Engineer: The target is a bacterial Activator of Hsp90 ATPase homologue 1/2-like C-terminal domain-containing protein.

Target sequence: MIKKEYHIFAPQTKVWDTLTNPKTIEAWGAVPAKMTDKKDFKFSLWGGSIHGTNLEVIPEKKLVREWYSDDDPETATKVTFTLTHKEGCTTLKLTHSGASSRNFDSIDKGWDDYYLGEIKKLLEKSN

Starting nanobody, numbered sequentially rather than by an antibody scheme: QWQLVESGGGLVQAGGSLRLSCTASGFGVRIKDAAWYRQTAGNEREWVAFIKDERFAVYAKSVKGRFTISRDNAKNTVYLQMNSLKPEDTAVYYCATRFDYDGDDVEWHWGQGTPVTVSS

Backbone model:
């Protein structure tokens, strides 16, 4: 299981927006994006290289996704984002379960290099 | 001022190859990331490929294995190498980029388009 914890100096609503709003998702680099904050929405990032379904949505607090990648297209995985906020800082926690051992290291590094790290850069650049 | 200039289009026989180029110029302008799109008459633009850096490029299913996106940062240029071309690849190809400069790197900038015709 992959686990990440990012501390982002931004409001919780802005961090939520980077996970759910396709314009903001494209701003941090996941082009093209199809996304909403609605349960059961079939989303797509990077033209479907990452895709899946929103399984659970608690606005600004929790997002659970069924998650597929082109690297292992037959394997359904599960990604959970949770947000908490304290004193100007939003903590974004990610868990990613079900990833194959073959792809674990590349997926783990990709969360930092192309996803969560880019979100943090985008939001903290305007501070 | 900045400019974004596409080139390399033209007429080619099915099975042939073309290399498209997209060069950014202007004071302080550097390509952050880029995408290629294509458009046929009466249809919306279709995404083709995206590149962030040398390790991260992604492709539409219809072109995967035939097209390669790449970049040369020293020349501030993005390329689309198109191999094994088919008549259905006939379109105007557009480069879209974001520029990496202080304060505002979220806006996508578009080239003028370069036409590609693939004859059967």
């Amino acid at each position: 299981m992959i686990k990440k914890e990012y501390h982002i100096f931004a409001p919780q609503t802005k961090v939520w927006d980077t996970l759910t709003n396709p314009k903001t998702i494209e701003a941090w680099g996941a082009v093209p994006a199809k996304m909403t904050d609605k349960k059961d929405f079939k989303f797509s990032l990077w033209g479907g290289s990452i895709h899946g379904t929103n399984l659970e949505v608690i606005p600004e607090k929790k997002l659970v996704r069924e998650w597929y990648s082109d690297d292992d297209p037959e394997t359904a995985t599960k990604v959970t984002f949770t947000l908490t906020h304290k004193e100007g800082c939003t903590t974004l926690k990610l868990t990613h379960s079900g990833a194959s051992s073959r792809n674990f290291d590349s997926i783990d590094k990709g969360w930092d290099d192309y996803y969560l790290g880019e979100i943090k850069k985008l939001l903290e650049k305007s501070n | 001022q900045w400019q974004l200039v596409e080139s390399g289009g033209g007429l080619v026989q099915a099975g042939g190859s073309l290399r498209l180029s997209c060069t950014a110029s202007g004071f302080g302008v550097r390509i952050k990331d880029a995408a290629w799109y294509r458009q046929t008459a009466g249809n919306e633009r279709e995404w083709v490929a995206f590149i962030k850096d040398e390790r991260f490029a992604v492709y539409a299913k219809s072109v995967k294995g035939r097209f390669t996106i790449s970049r040369d940062n020293a020349k501030n240029t993005v390329y689309l190498q198109m191999n094994s071309l088919k008549p259905e690849d006939t379109a105007v190809y557009y480069c879209a980029t974001r520029f990496d400069y202080d304060g505002d790197d979220v806006e996508w900038h578009w080239g003028q388009g370069t036409p590609v015709t693939v004859s059967s």

Analyst: Every structure and binding outcome here is a prediction, with no measurement behind it.

Engineer: The first candidate has tyrosine in place of Trp108, a CDR3 residue resting against the target's Val31. What happens?

Analyst: The swap is predicted to be tolerated, with no gain, so the starting design remains the baseline. Tyrosine also meets Val31, suggesting that a smaller ring can cover this spot.

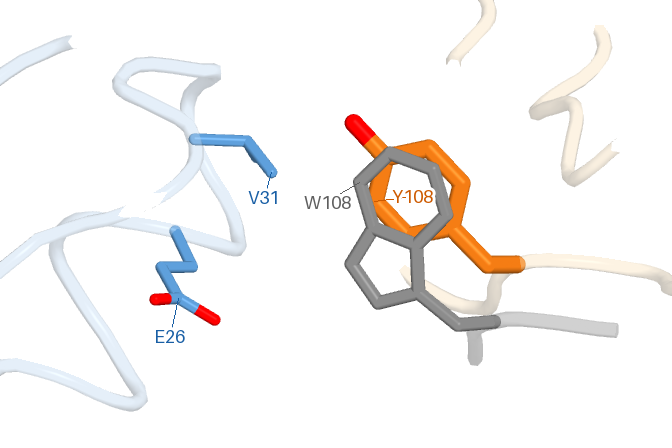
Tyrosine (orange) in place of Trp108 (gray), with target residues Glu26 and Val31 (blue). Each close-up shows one of several predicted models, with close polar atoms joined by dashes; the text goes by what most predictions agree on, which may be fewer bonds.

Engineer: In CDR2, Phe56 lies against the target's Trp46 and Tyr114. What about glutamate in its place?

Analyst: That candidate is predicted to bind far worse, and no reliable pose emerges. Those aromatic residues probably need a nonpolar partner, and a carboxylate is costly to bury.

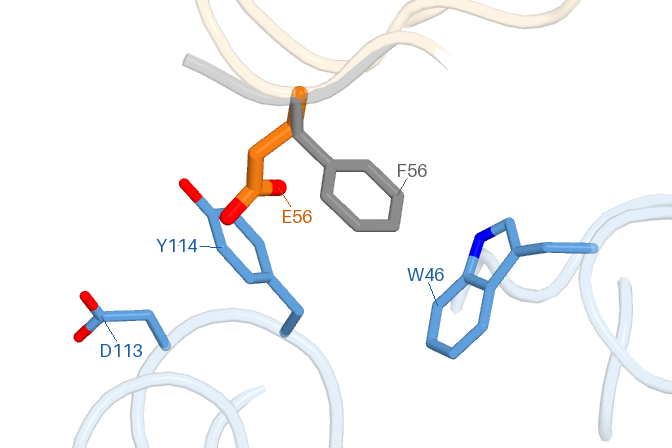
Glutamate in place of Phe56, overlaid on the baseline pose, with target Trp46 and Tyr114.

Engineer: And asparagine in place of Lys52? That CDR2 lysine touches the target's Tyr114 and forms a salt bridge with its Glu118.

Analyst: This is computed to be unfavorable. Asparagine makes no lasting contact with the target, likely because it is too short.

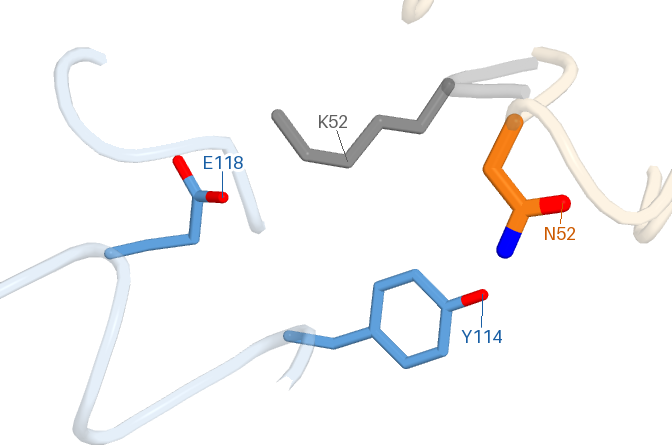
Asparagine in place of Lys52, with target Tyr114 and Glu118.

Engineer: What about tyrosine in place of Lys52, facing the same two target residues?

Analyst: It is predicted to bind better and becomes the baseline. Tyr52 lies against both and hydrogen-bonds to Glu118. The binder's Arg98 also gains a salt bridge to Glu118 and a hydrogen bond to the target's Trp28 backbone. Reach and packing seem to matter more than charge at position 52.

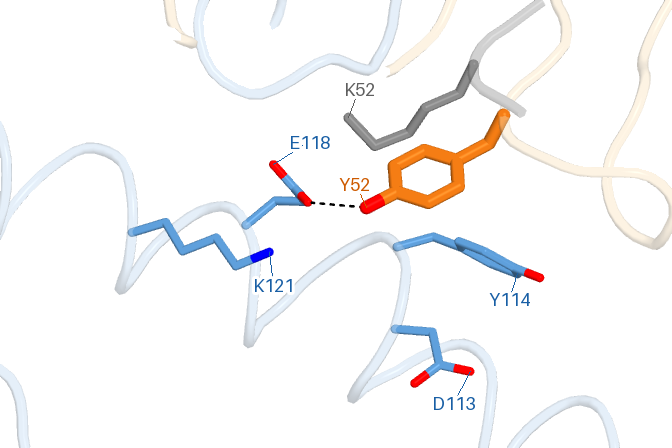
Tyrosine in place of Lys52, with target Tyr114 and Glu118.

Engineer: With Tyr52 kept, how does glutamate fare in place of Phe56, the ring against the target's Trp46 and Tyr114?

Analyst: Again a far weaker binder is expected, with no dependable pose. Tyr52 apparently cannot make up for the missing ring.

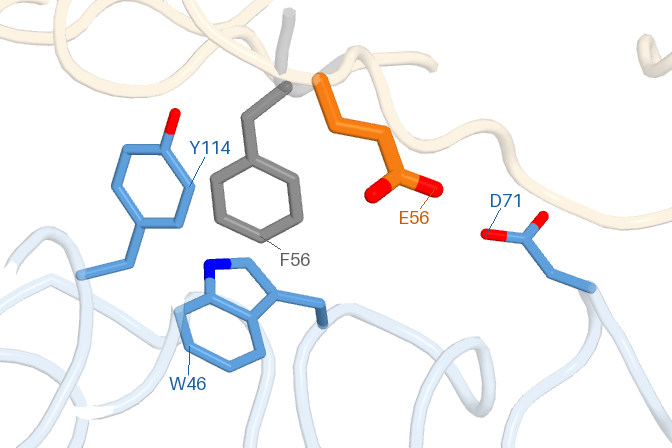
Glutamate in place of Phe56, overlaid on the baseline pose, with target Trp46, Asp71 and Tyr114.

Engineer: In this baseline, Trp108 touches the target's Val31 and also hydrogen-bonds to its Glu26 backbone. What does tyrosine in its place do now?

Analyst: Here the swap is predicted to be damaging. Tyrosine keeps Val31 but lacks the hydrogen bond, and the binder's Phe50 loses its own contact with Val31. Whether either loss is the cause is unclear, but the same swap can evidently fare differently in a new background.

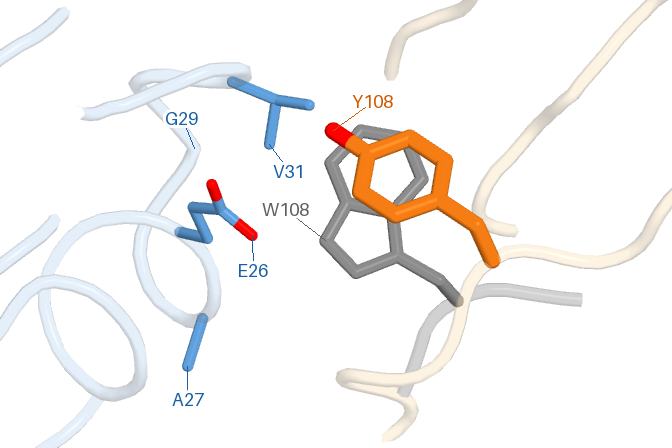
Tyrosine in place of Trp108, with target Glu26, Ala27, Gly29 and Val31.

Engineer: Lys32 in CDR1 pairs with the target's Glu118 but sits near its similarly charged Lys121. What about tyrosine in place of Lys32?

Analyst: The candidate is predicted to bind worse. Tyrosine hydrogen-bonds to both residues and leans on Glu118, but the lost salt bridge may be worth more than those contacts and the relief from repulsion.

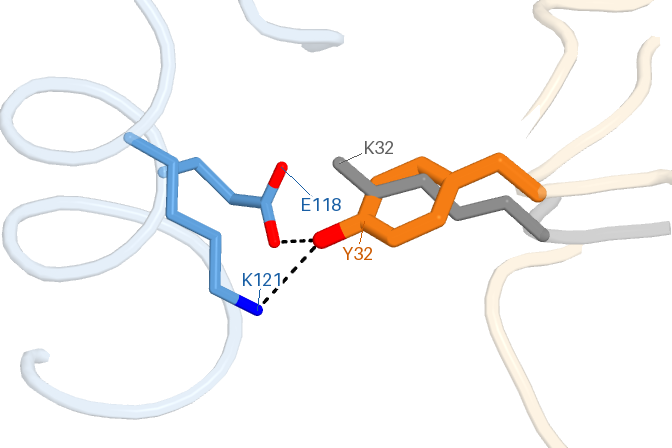
Tyrosine in place of Lys32, with target Glu118 and Lys121.

Engineer: And leucine in place of Trp108, which still meets the target's Val31 and Glu26 backbone?

Analyst: That is computed to be favorable, and Leu108 joins Tyr52 in the baseline. Leucine only grazes Val31. The binder's Arg98 gives up the target's Trp28 and Glu118 for hydrogen bonds to the Glu26 and Gly29 backbone. Binder Asp104 gains a salt bridge to target Lys121, while binder Val106 leaves target Leu122. The benefit may come from CDR3 resettling around a smaller, nonaromatic side chain.

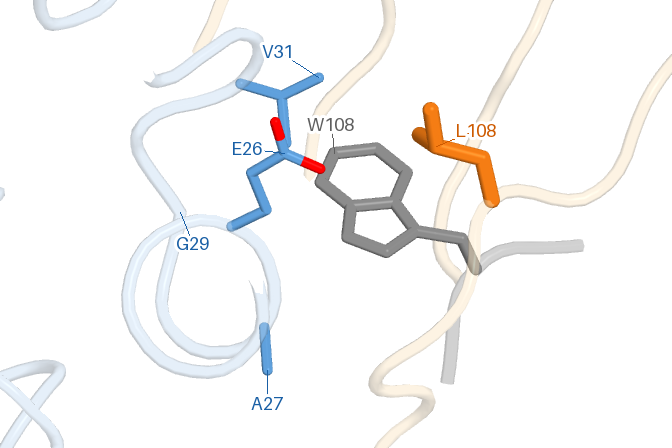
Leucine in place of Trp108, with target Glu26, Gly29 and Val31.

Engineer: Asp33 in CDR1 just brushes the target's Gly29. How does arginine do in its place?

Analyst: It is predicted to be severely damaging, leaving no trustworthy pose to inspect. A long, charged side chain may be hard to accommodate against this target loop.

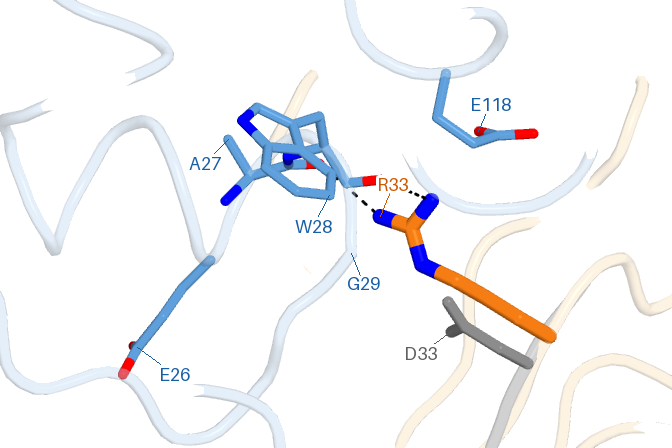
Arginine in place of Asp33, with target Ala27, Trp28 and Gly29.

Engineer: What about tyrosine in place of Val58, which sits in CDR2 against the target's Trp46 and Ser49?

Analyst: This is expected to be a much weaker binder. Its placement is uncertain, but a space that suits valine may be too tight for tyrosine.

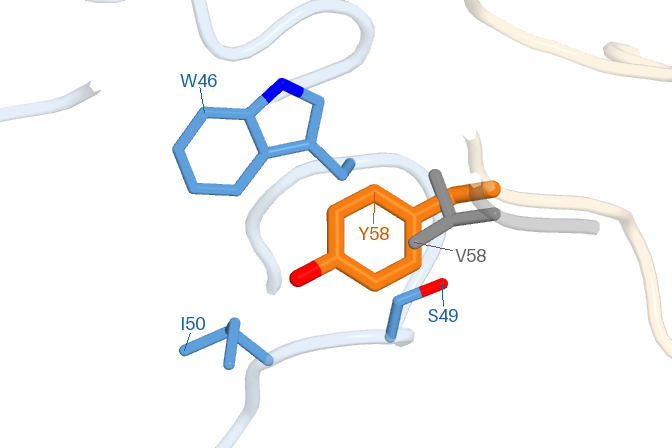
Tyrosine in place of Val58, with target Trp46, Ser49 and Ile50.

Engineer: Arg55 in CDR2 forms a salt bridge with the target's Asp113 and a hydrogen bond with its Tyr114. What if glycine takes its place?

Analyst: The swap is computed to be strongly unfavorable, and no convincing pose remains. Glycine removes the side chain making those contacts and may also loosen the loop carrying Phe56.

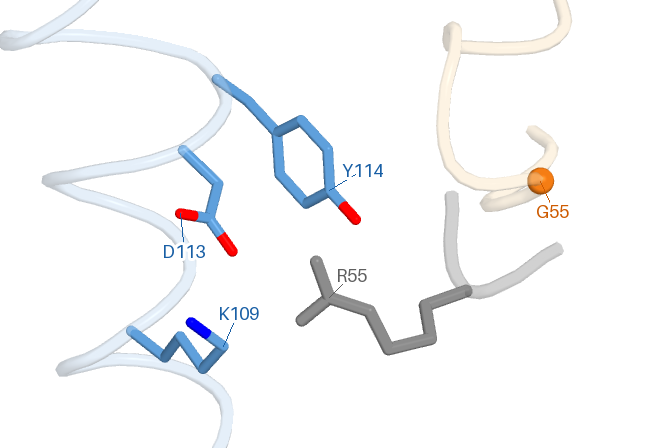
Glycine in place of Arg55, overlaid on the baseline pose, with target Asp113 and Tyr114.

Engineer: How about phenylalanine in place of Asp33, with its faint contact to the target's Gly29?

Analyst: It is predicted to be advantageous, so Phe33 enters the baseline. The ring lies across the target's Ala27, Trp28, Gly29 and Val31, and the pose shifts. The binder's Tyr37, Phe50 and Arg98 gain packing against Val31, Gly29 and Ala27, respectively. Meanwhile, binder Trp47 leaves target Trp46, and Arg55 loses its bonds to target Asp113 and Tyr114. The added nonpolar burial probably outweighs those losses.

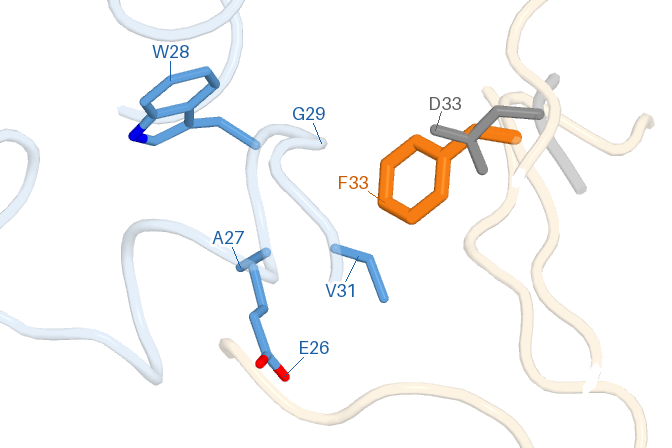
Phenylalanine in place of Asp33, with target Ala27, Trp28, Gly29 and Val31.

Engineer: Arg98 in CDR3 now touches the target's Ala27 and hydrogen-bonds to its backbone. What about leucine in its place?

Analyst: That candidate is predicted to bind far worse. Leucine still touches Ala27, but its side chain cannot hydrogen-bond. The binder's Phe33, Tyr37 and Val106 also lose contact with target Trp28, Val31 and Lys23, respectively, suggesting that arginine anchors the surrounding packing.

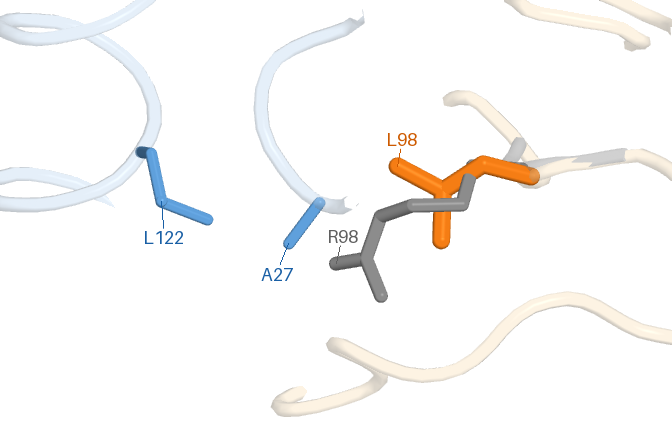
Leucine in place of Arg98, with target Ala27 and Leu122.

Engineer: And serine in place of Arg55, which in this pose sits near the target's positively charged Lys109?

Analyst: It is predicted to bind about equally well, and the baseline keeps arginine. Serine only skims the target's Tyr114. Arg55 has already lost its bonds, so there is probably little left to lose. The glycine swap belongs to a different baseline, so the two cannot be compared directly.

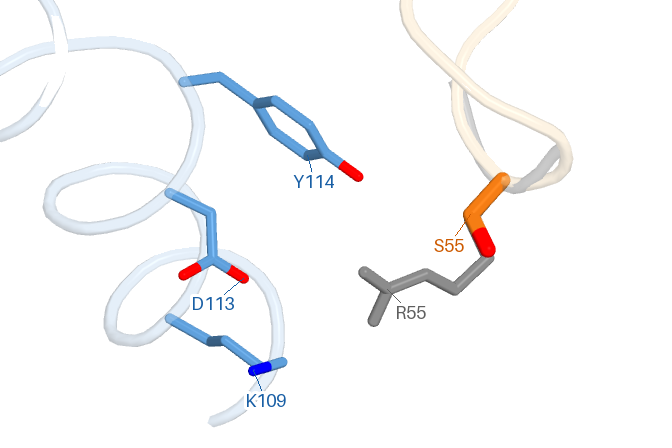
Serine in place of Arg55, with target Lys109, Asp113 and Tyr114.

Engineer: Val106 in CDR3 rests on a target helix at Lys23, Thr24 and Ala27. What does alanine do in its place?

Analyst: The swap is computed to be neutral and is not carried forward. Alanine hardly reaches Ala27, but binder Arg55 regains its salt bridge to target Asp113, while binder Asp104 touches target Leu122 and hydrogen-bonds to target Ser126. These gains may offset the lost packing.

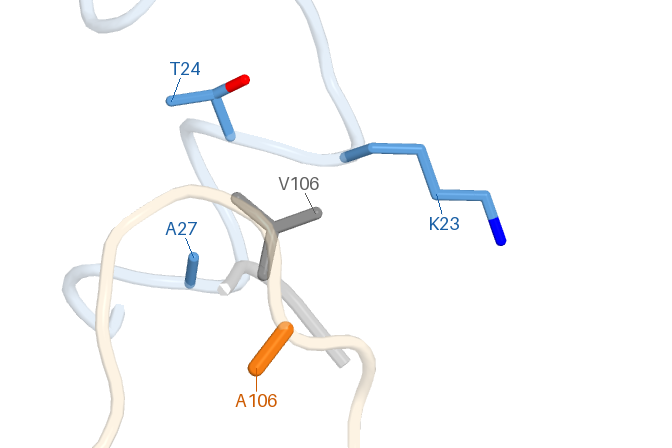
Alanine in place of Val106, with target Lys23, Thr24 and Ala27.

Engineer: Which candidate ranks highest overall?

Analyst: The one with phenylalanine in place of Asp33, tyrosine in place of Lys52 and leucine in place of Trp108. It is predicted to bind far better than the start, with a confidently modelled interface.

Its sequence: QWQLVESGGGLVQAGGSLRLSCTASGFGVRIKFAAWYRQTAGNEREWVAFIYDERFAVYAKSVKGRFTISRDNAKNTVYLQMNSLKPEDTAVYYCATRFDYDGDDVELHWGQGTPVTVSS

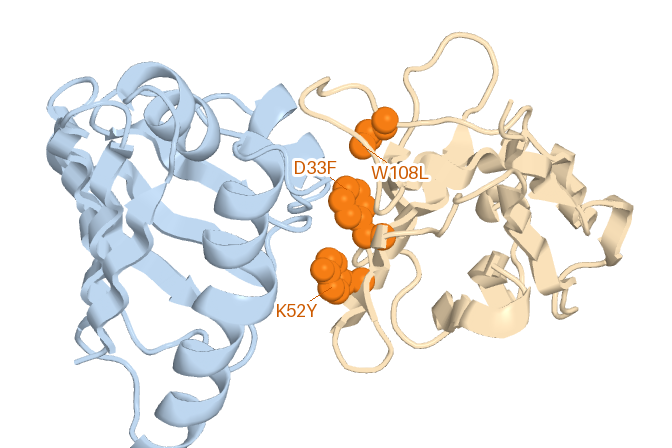
The whole final complex, with the target pale blue, the binder pale orange and side chains that differ from the start as orange spheres.

Engineer: What does this target want from a binder?

Analyst: The predictions favor aromatic rings at three binder positions: Phe33 over the target's Ala27 to Val31 stretch, Phe56 against its Trp46 and Tyr114, and Tyr52 reaching its Tyr114 and Glu118. The binder's Tyr37, Trp47 and Phe50 extend that packing. Two polar anchors are also favored: Lys32 pairing with target Glu118, and Arg98 bonding to the target backbone at Ala27. Compact valine suits position 58, and leucine is preferred to either ring tried at 108. In the final background, position 55 tolerates serine and 106 tolerates alanine.

The predictions argue against glutamate at 56, arginine at 33, tyrosine at 32 or 58, short asparagine at 52 and leucine at 98, and against glycine at 55, at least while arginine there is bonded to the target.